Biochemist: The target is an HPr family phosphocarrier protein from Aquibacillus: MYIKEIRVNRFLNAQDIAALTNLASKYVSDITLESKHYKINVKSMLGLLSLVLDKGTEVSIIAKGDDDREAMLAISAFLEEES

The starting nanobody, numbered sequentially, is: QVQLVESGGGSVQAGGSLRLSCAASGNLSSFRYVGWFRQAPGKEREGVAALSTRFGRTYYADSVKGRFTVSLDNAKNTVYLQMNSLKPEDTALYYCAAQDSKYQSFSFEPGEIDYWGQGTQVTVSA

Modelled complex:
Amino acid sequence: MYIKEIRVNRFLNAQDIAALTNLASKYVSDITLESKHYKINVKSMLGLLSLVLDKGTEVSIIAKGDDDREAMLAISAFLEEES
Amino acid sequence: QVQLVESGGGSVQAGGSLRLSCAASGNLSSFRYVGWFRQAPGKEREGVAALSTRFGRTYYADSVKGRFTVSLDNAKNTVYLQMNSLKPEDTALYYCAAQDSKYQSFSFEPGEIDYWGQGTQVTVSA
């Protein structure tokens, strides 16, 4: 299990959410975004669309699986990329 | 040169409770993560619970979620593990662990941990 606490550094429209879901789907690990009020699987587009996941949001990324380190690097880089 | 000292281990019947303590010689809030690992006989050391000192968030292995609670008392510079509804499979040597603030991530795998305590034994009888 691999954990990283990040601040989202980009704006995310529906197209960006779809790109994030597609990226996460390349990995076999379970990948969860967790905050004070929610816990959402990053492979669930409907789950992500229900969130306010804007620039400045603090979230925990939790990756569990054989490729959890690689998944973490990809997902955190996507969310921490400035836009 | 951080020293971590565990206490509170012992023997208990299944369904019982124990509270582990880990006192630190350094300021625990100077680490990014503090937490607990355990090692059962013949098994690899595994992460049990972690607490982020920056955000106060807690993280648990699925096997202990809902039964164990990690907490930090800054005034006493001590991290606790409250263990409820104990099972025989919880029998292990329990280690306090701390990770330096220079790391941005935390792994429940032991290879990335900077500081370890000596361990305290927990034995749960059927």
């Amino acid at each position: 299990m691999y954990i990283k606490e990040i601040r989202v550094n980009r704006f995310l429209n529906a197209q960006d959410i779809a790109a994030l879901t597609n990226l996460a789907s390349k990995y076999v690990s379970d990948i969860t975004l967790e905050s004070k009020h929610y816990k959402i699987n990053v492979k669930s587009m409907l789950g992500l669309l229900s969130l306010v996941l804007d620039k400045g949001t603090e979230v925990s990324i939790i990756a569990k699986g054989d490729d959890d380190r690689e998944a973490m690097l990809a997902i955190s880089a996507f969310l921490e990329e400035e836009s | 040169q951080v020293q971590l000292v565990e206490s509170g281990g012992g023997s208990v019947q299944a369904g019982g409770s124990l509270r582990l303590s880990c006192a630190a010689s350094g300021n625990l809030s100077s680490f990014r993560y503090v937490g607990w690992f355990r090692q059962a006989p013949g098994k690899e050391r595994e992460g049990v619970a972690a607490l982020s000192t920056r955000f106060g968030r807690t993280y648990y292995a699925d096997s202990v979620k809902g039964r164990f609670t990690v907490s930090l008392d800054n005034a006493k510079n001590t991290v606790y593990l409250q263990m409820n509804s104990l099972k025989p499979e919880d029998t292990a040597l329990y280690y306090c662990a701390a990770q330096d603030s220079k790391y941005q991530s935390f792994s429940f795998e032991p290879g990335e941990i900077d500081y370890w305590g000596q361990g305290t034994q927990v034995t749960v009888s059927a």

Structural biologist: Every structure and change in binding here is a computational prediction, not a measurement.

Biochemist: What does F55H/R57I/S105L do to the nanobody?

Structural biologist: It ranks lower than the start, with no reliable pose. Originally, CDR2's F55 rests against target E5 and E58, R57 hydrogen-bonds to target S60 and the E34 backbone, and CDR3's S105 touches target Y2. Isoleucine cannot make arginine's side-chain bonds, though any of these mutations could be responsible.

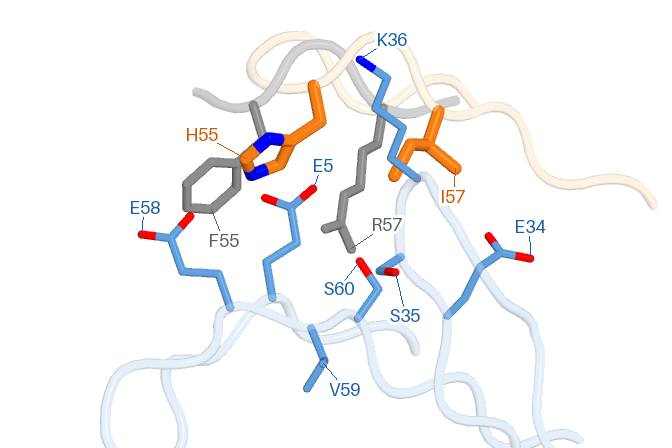
R57I and F55H near target E5, E34, E58 and S60, with old side chains gray, new ones orange and target residues blue. Dashes in these pictures mark polar contacts in a single prediction; a bond that most other predictions lack is treated as absent in the text.

Biochemist: And F108W, in CDR3?

Structural biologist: Computed binding goes down sharply. F108 pairs its backbone with target M1 and packs against M1 and I3. The mutant's placement is uncertain, but the larger indole may not fit there.

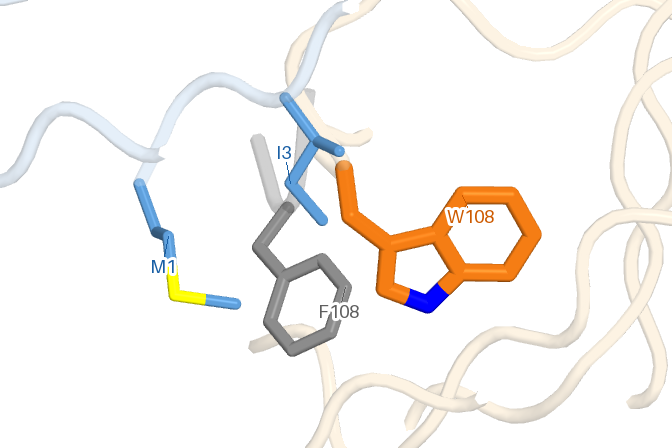
F108W overlaid on the earlier pose, beside target M1 and I3.

Biochemist: How about S52N/T53P/Q104Y?

Structural biologist: The calculation strongly disfavors it and gives no dependable pose. In CDR2, S52 hydrogen-bonds to target E5 and T53 has no lasting contact; CDR3's Q104 grazes target K4 and E5. Proline could distort CDR2, but its effect isn't isolated.

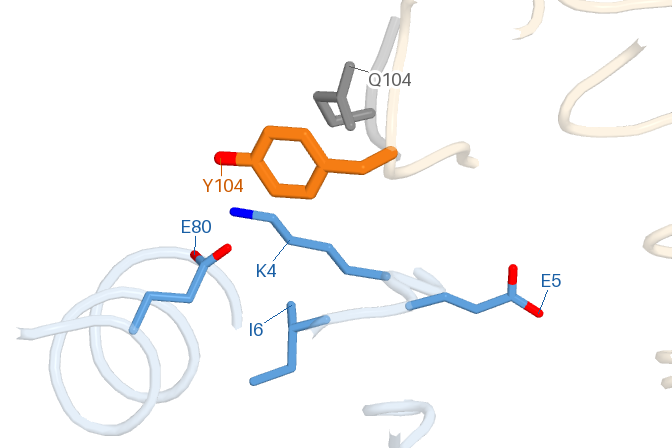
Q104Y near target K4, E5, I6 and E80.

Biochemist: What about Y59F alone?

Structural biologist: It is expected to reduce affinity, and the pose becomes uncertain. This CDR2 tyrosine packs against target I3, E5, S60 and I62 and hydrogen-bonds to E5 and S60. Phenylalanine lacks only the hydroxyl, so those bonds probably matter in this setting.

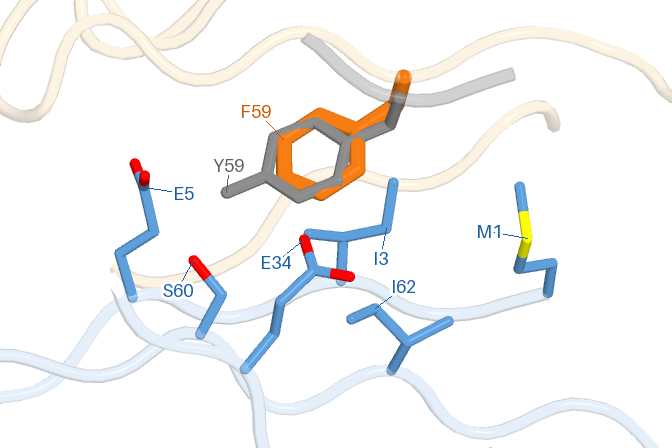
Y59F among target I3, E5, S60 and I62.

Biochemist: And Y33D/Y59F/S105G?

Structural biologist: That is predicted to be very harmful, with no credible pose. CDR1's Y33 packs against and hydrogen-bonds to target E5, which aspartate might repel. The mutant also loses the Y59 hydroxyl and the S105 side chain beside target Y2.

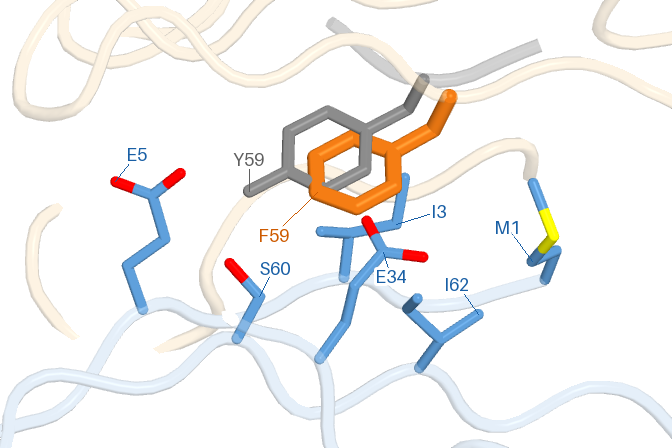
Y59F with target M1, I3, E5 and S60.

Biochemist: What happens with F106W/S107W, in CDR3?

Structural biologist: Computed binding is essentially unchanged. F106 packs against target I3 and pairs with its backbone, whereas W106 only brushes it. W107 keeps the contact with target Y2 and adds M72, so gain and loss may cancel.

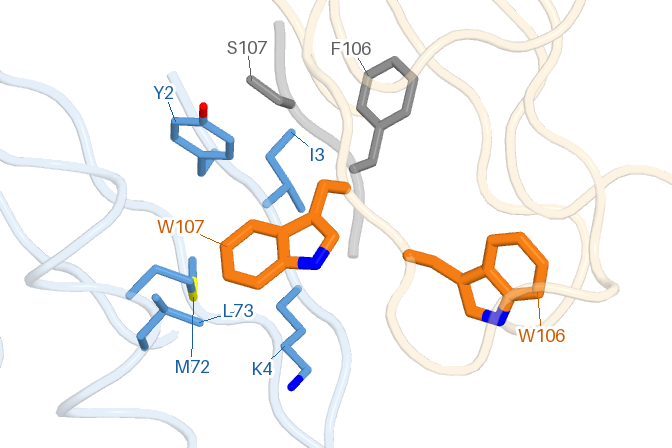
F106W and S107W near target Y2, I3 and M72, with the old binder overlaid on the new pose.

Biochemist: And R32N/F55S/Y59F?

Structural biologist: It is predicted to be harmless, ranking about level with the start. CDR1's R32 loses its salt bridge to target E5, and F59 keeps its packing on target I3, S60 and I62 without the hydrogen bonds. S55 replaces ring packing with a hydrogen bond to E5, which may compensate.

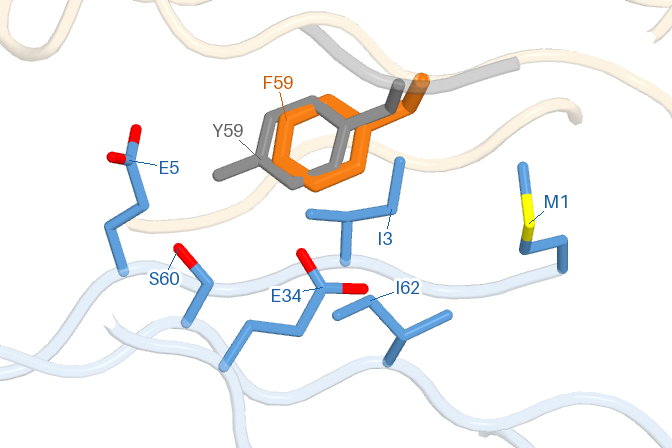
Y59F beside target I3, E5, S60 and I62.

Biochemist: How does F106D/S107R fare?

Structural biologist: It ranks far lower, without a trustworthy pose. Charges replace the residues lying against target I3 and Y2, and aspartate seems a poor partner for hydrophobic I3.

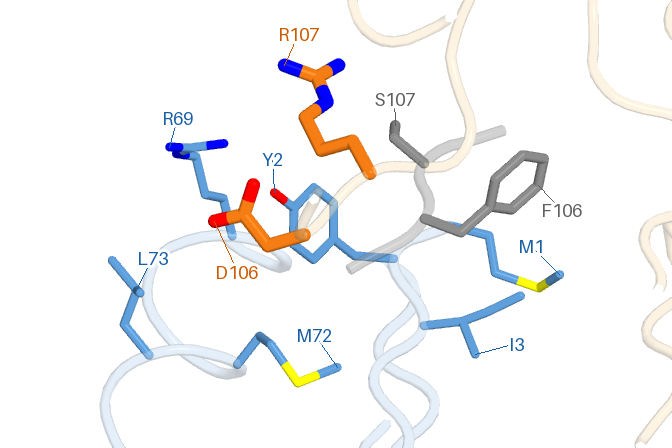
F106D and S107R overlaid on the earlier pose, near target Y2, I3 and R69.

Biochemist: What does Y33R do?

Structural biologist: Computed binding goes down, and the pose is unresolved. Arginine could in principle pair with target E5, but tyrosine's combination of ring packing and a hydrogen bond apparently suits this spot better.

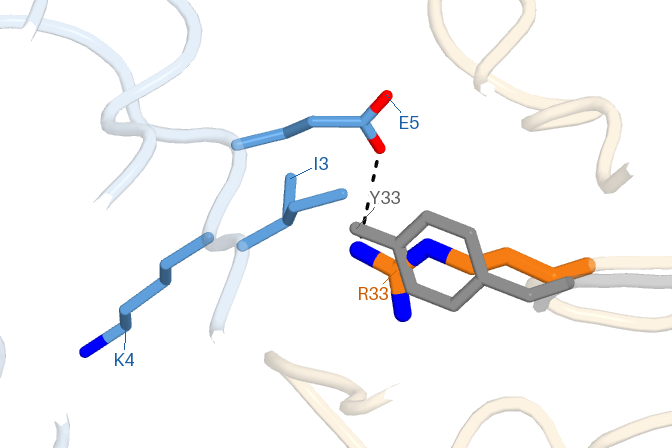
Y33R beside target I3, K4 and E5.

Biochemist: And Y33H/Y59L?

Structural biologist: It is expected to reduce affinity greatly, and no pose is convincing. Both tyrosines hydrogen-bond to target E5, and the shorter replacements probably cannot preserve that arrangement.

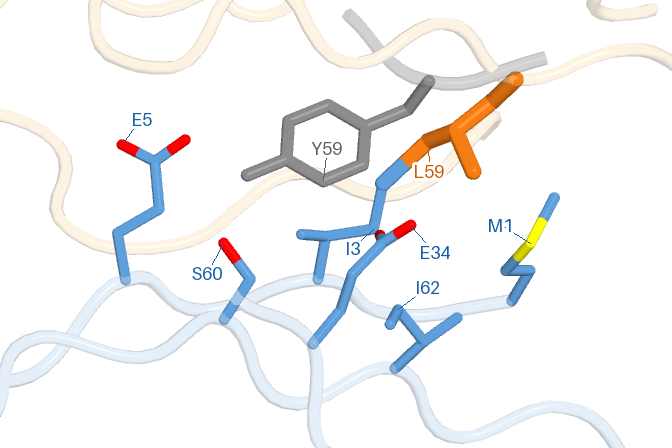
Y59L near target I3, E5, S60 and I62.

Biochemist: What about R57V/S107I?

Structural biologist: The calculation disfavors it, leaving its placement uncertain. Valine cannot reproduce R57's hydrogen bonds to target E34 and S60, though the branched isoleucine beside target Y2 could also contribute.

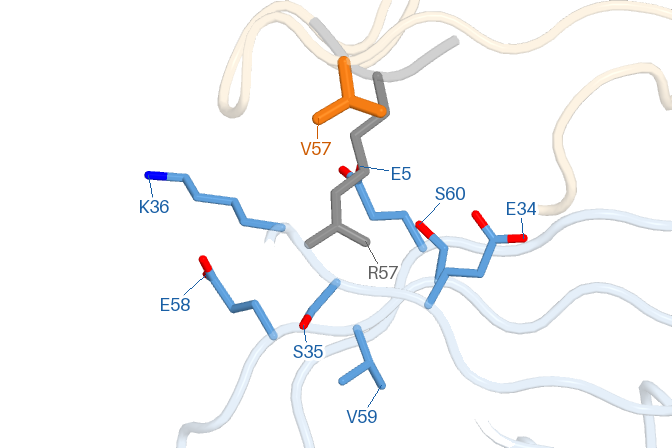
R57V near target E34, S35 and S60.

Biochemist: And F55K/Y59N?

Structural biologist: It ranks much lower, again without a reliable pose. Lysine could suit F55's acidic neighbors, target E5 and E58, but asparagine removes the ring covering target I3 and I62. I suspect that loss, though the pair doesn't separate them.

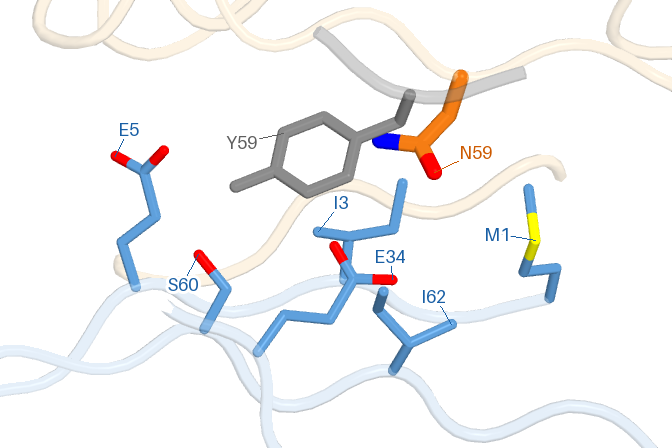
Y59N near target I3, E5, S60 and I62.

Biochemist: How about F55E/F106L/F108W?

Structural biologist: Computed binding goes down steeply, with no settled pose. Glutamate would face target E5 and E58, leucine removes a ring from target I3, and F108W is already strongly disfavored alone.

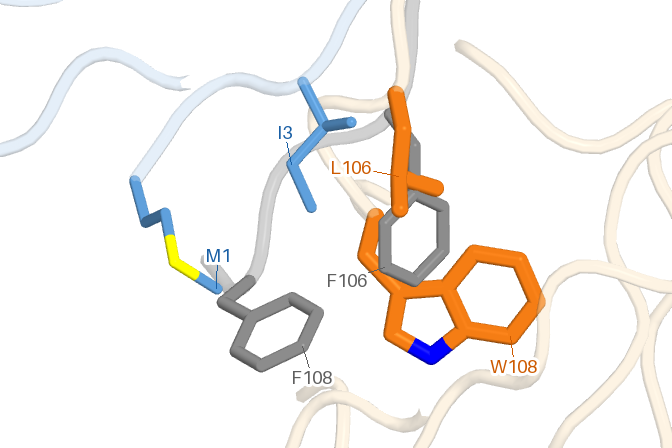
F106L and F108W beside target M1 and I3.

Biochemist: And S52N/F55W/Q104F?

Structural biologist: It ranks higher and becomes the running best, with a shifted pose. N52 keeps the hydrogen bond to target E5, while W55 only skims target K36. Unlike the glutamine, F104 packs against target I3 and pairs with its backbone, as a neighboring β-strand would.

Binder Y33 moves its packing from E5 to I3, and Y59 reaches target M1. R57 trades its S60 bond and S35 packing for a bond to the target's S35 backbone. The new strand pairing may help, but no mutation earns sole credit.

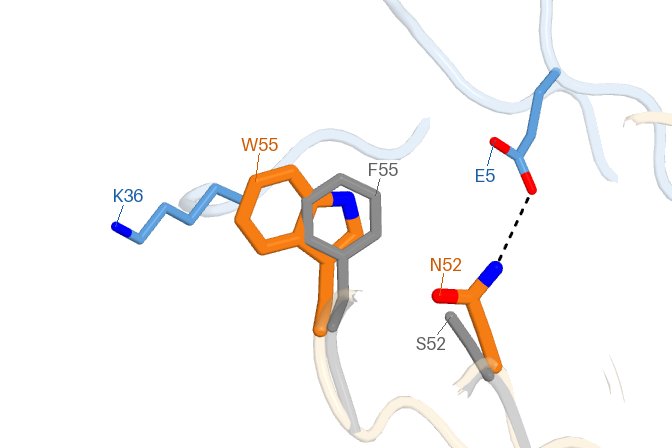
F55W and S52N near target E5 and K36, with the old binder overlaid on the new pose.

Biochemist: What does adding S105R do?

Structural biologist: It is expected to enhance affinity and joins the running best. Like serine, arginine lies against target Y2, and its longer chain may cover the ring better. It also approaches the like-charged target R69, so the contacts don't fully explain the gain.

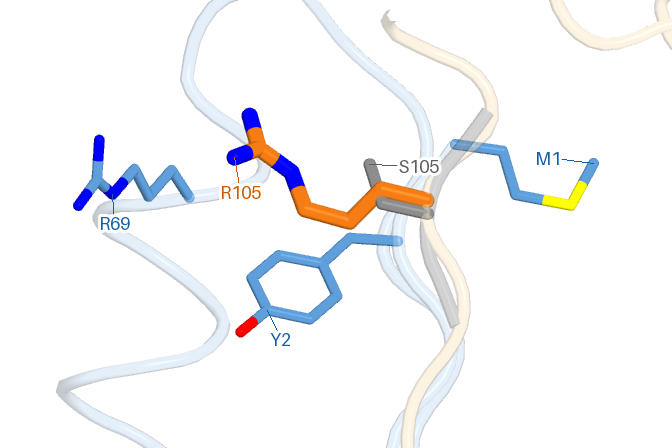
S105R near target M1, Y2 and R69.

Biochemist: And W55K/S107G on top of that?

Structural biologist: The calculation favors it, making it the running best. W55 only grazes the target, whereas K55 forms a salt bridge with target E5 and a hydrogen bond to S60. S107 has no persistent contact by now, and G107 just brushes target M1.

Binder R105 and E112 gain salt bridges to target D68 and R69, respectively. Meanwhile, binder R54 loses its bridge to E58, R32 its packing on E5, and R57 its S35 bond, while nearing the like-charged target K39. Lysine seems well matched to the acidic patch, but glycine's flexibility could also help.

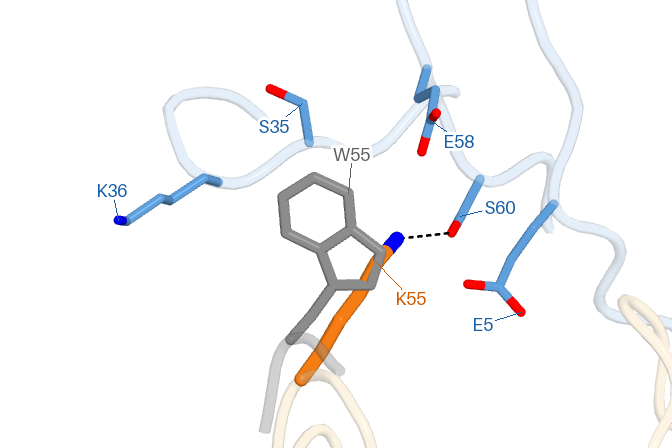
W55K near target E5, E58 and S60.

Biochemist: What does Y59F do in this background?

Structural biologist: It is predicted to be harmless but no improvement, so Y59 stays. Either ring packs against target M1, I3 and I62, although binder K55 loses its bond to S60. Y59 no longer hydrogen-bonds to the target in this pose, which probably explains why its hydroxyl matters less than at the start.

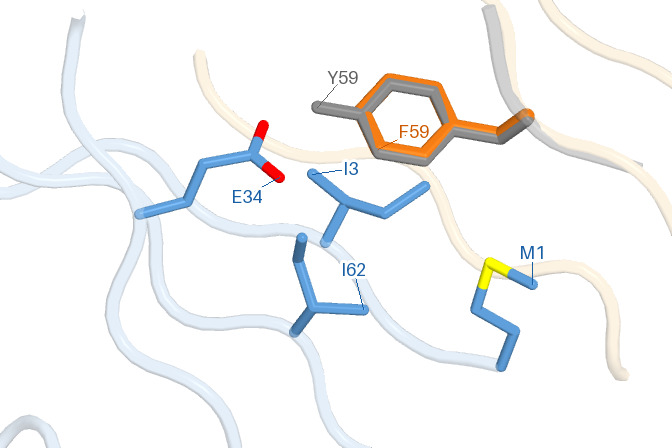
Y59F beside target M1, I3, E34 and I62.

Biochemist: Which design is best overall?

Structural biologist: The one carrying S52N/F55K/Q104F/S105R/S107G, which ranks far higher than the start and has a confidently predicted interface: QVQLVESGGGSVQAGGSLRLSCAASGNLSSFRYVGWFRQAPGKEREGVAALNTRKGRTYYADSVKGRFTVSLDNAKNTVYLQMNSLKPEDTALYYCAAQDSKYFRFGFEPGEIDYWGQGTQVTVSA

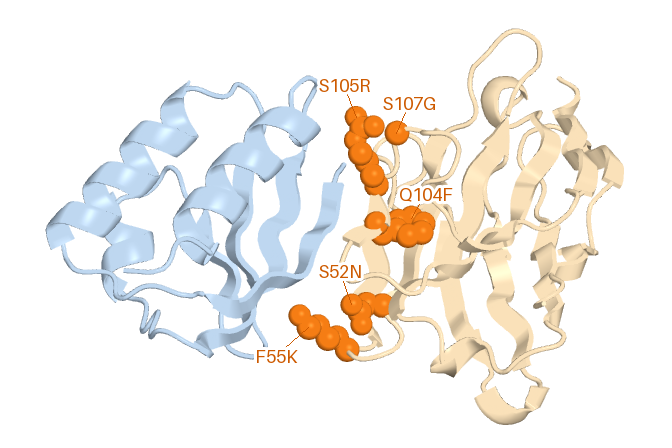
The whole final complex, with the target pale blue, the binder pale orange and side chains that differ from the start as orange spheres.

Biochemist: So what does this target want from a binder?

Structural biologist: The predictions favor a CDR3 running along the target's N-terminal strand, with binder K102, F104 and F106 pairing backbones with target E5, I3 and M1. Aromatic side chains cover this region: binder Y33 on I3, Y59 on M1, I3 and I62, Y103 on Y2 and K4, and F106 on M1.

Target E5 favors positive charges and hydrogen-bond donors, supplied by binder R32, Y33 and K55. Around that core, binder R57, D62, R105 and E112 form salt bridges with target E34, K64, D68 and R69, respectively.

The predictions argue against F108W and Y33R, each tested alone in the starting design. With less certainty, since the evidence comes from combined mutants, they also discourage acidic residues near target E5 or I3, aliphatic replacements for R57, and losing the ring at binder position 59. That ring's hydroxyl appears dispensable when other side chains engage E5 in its place.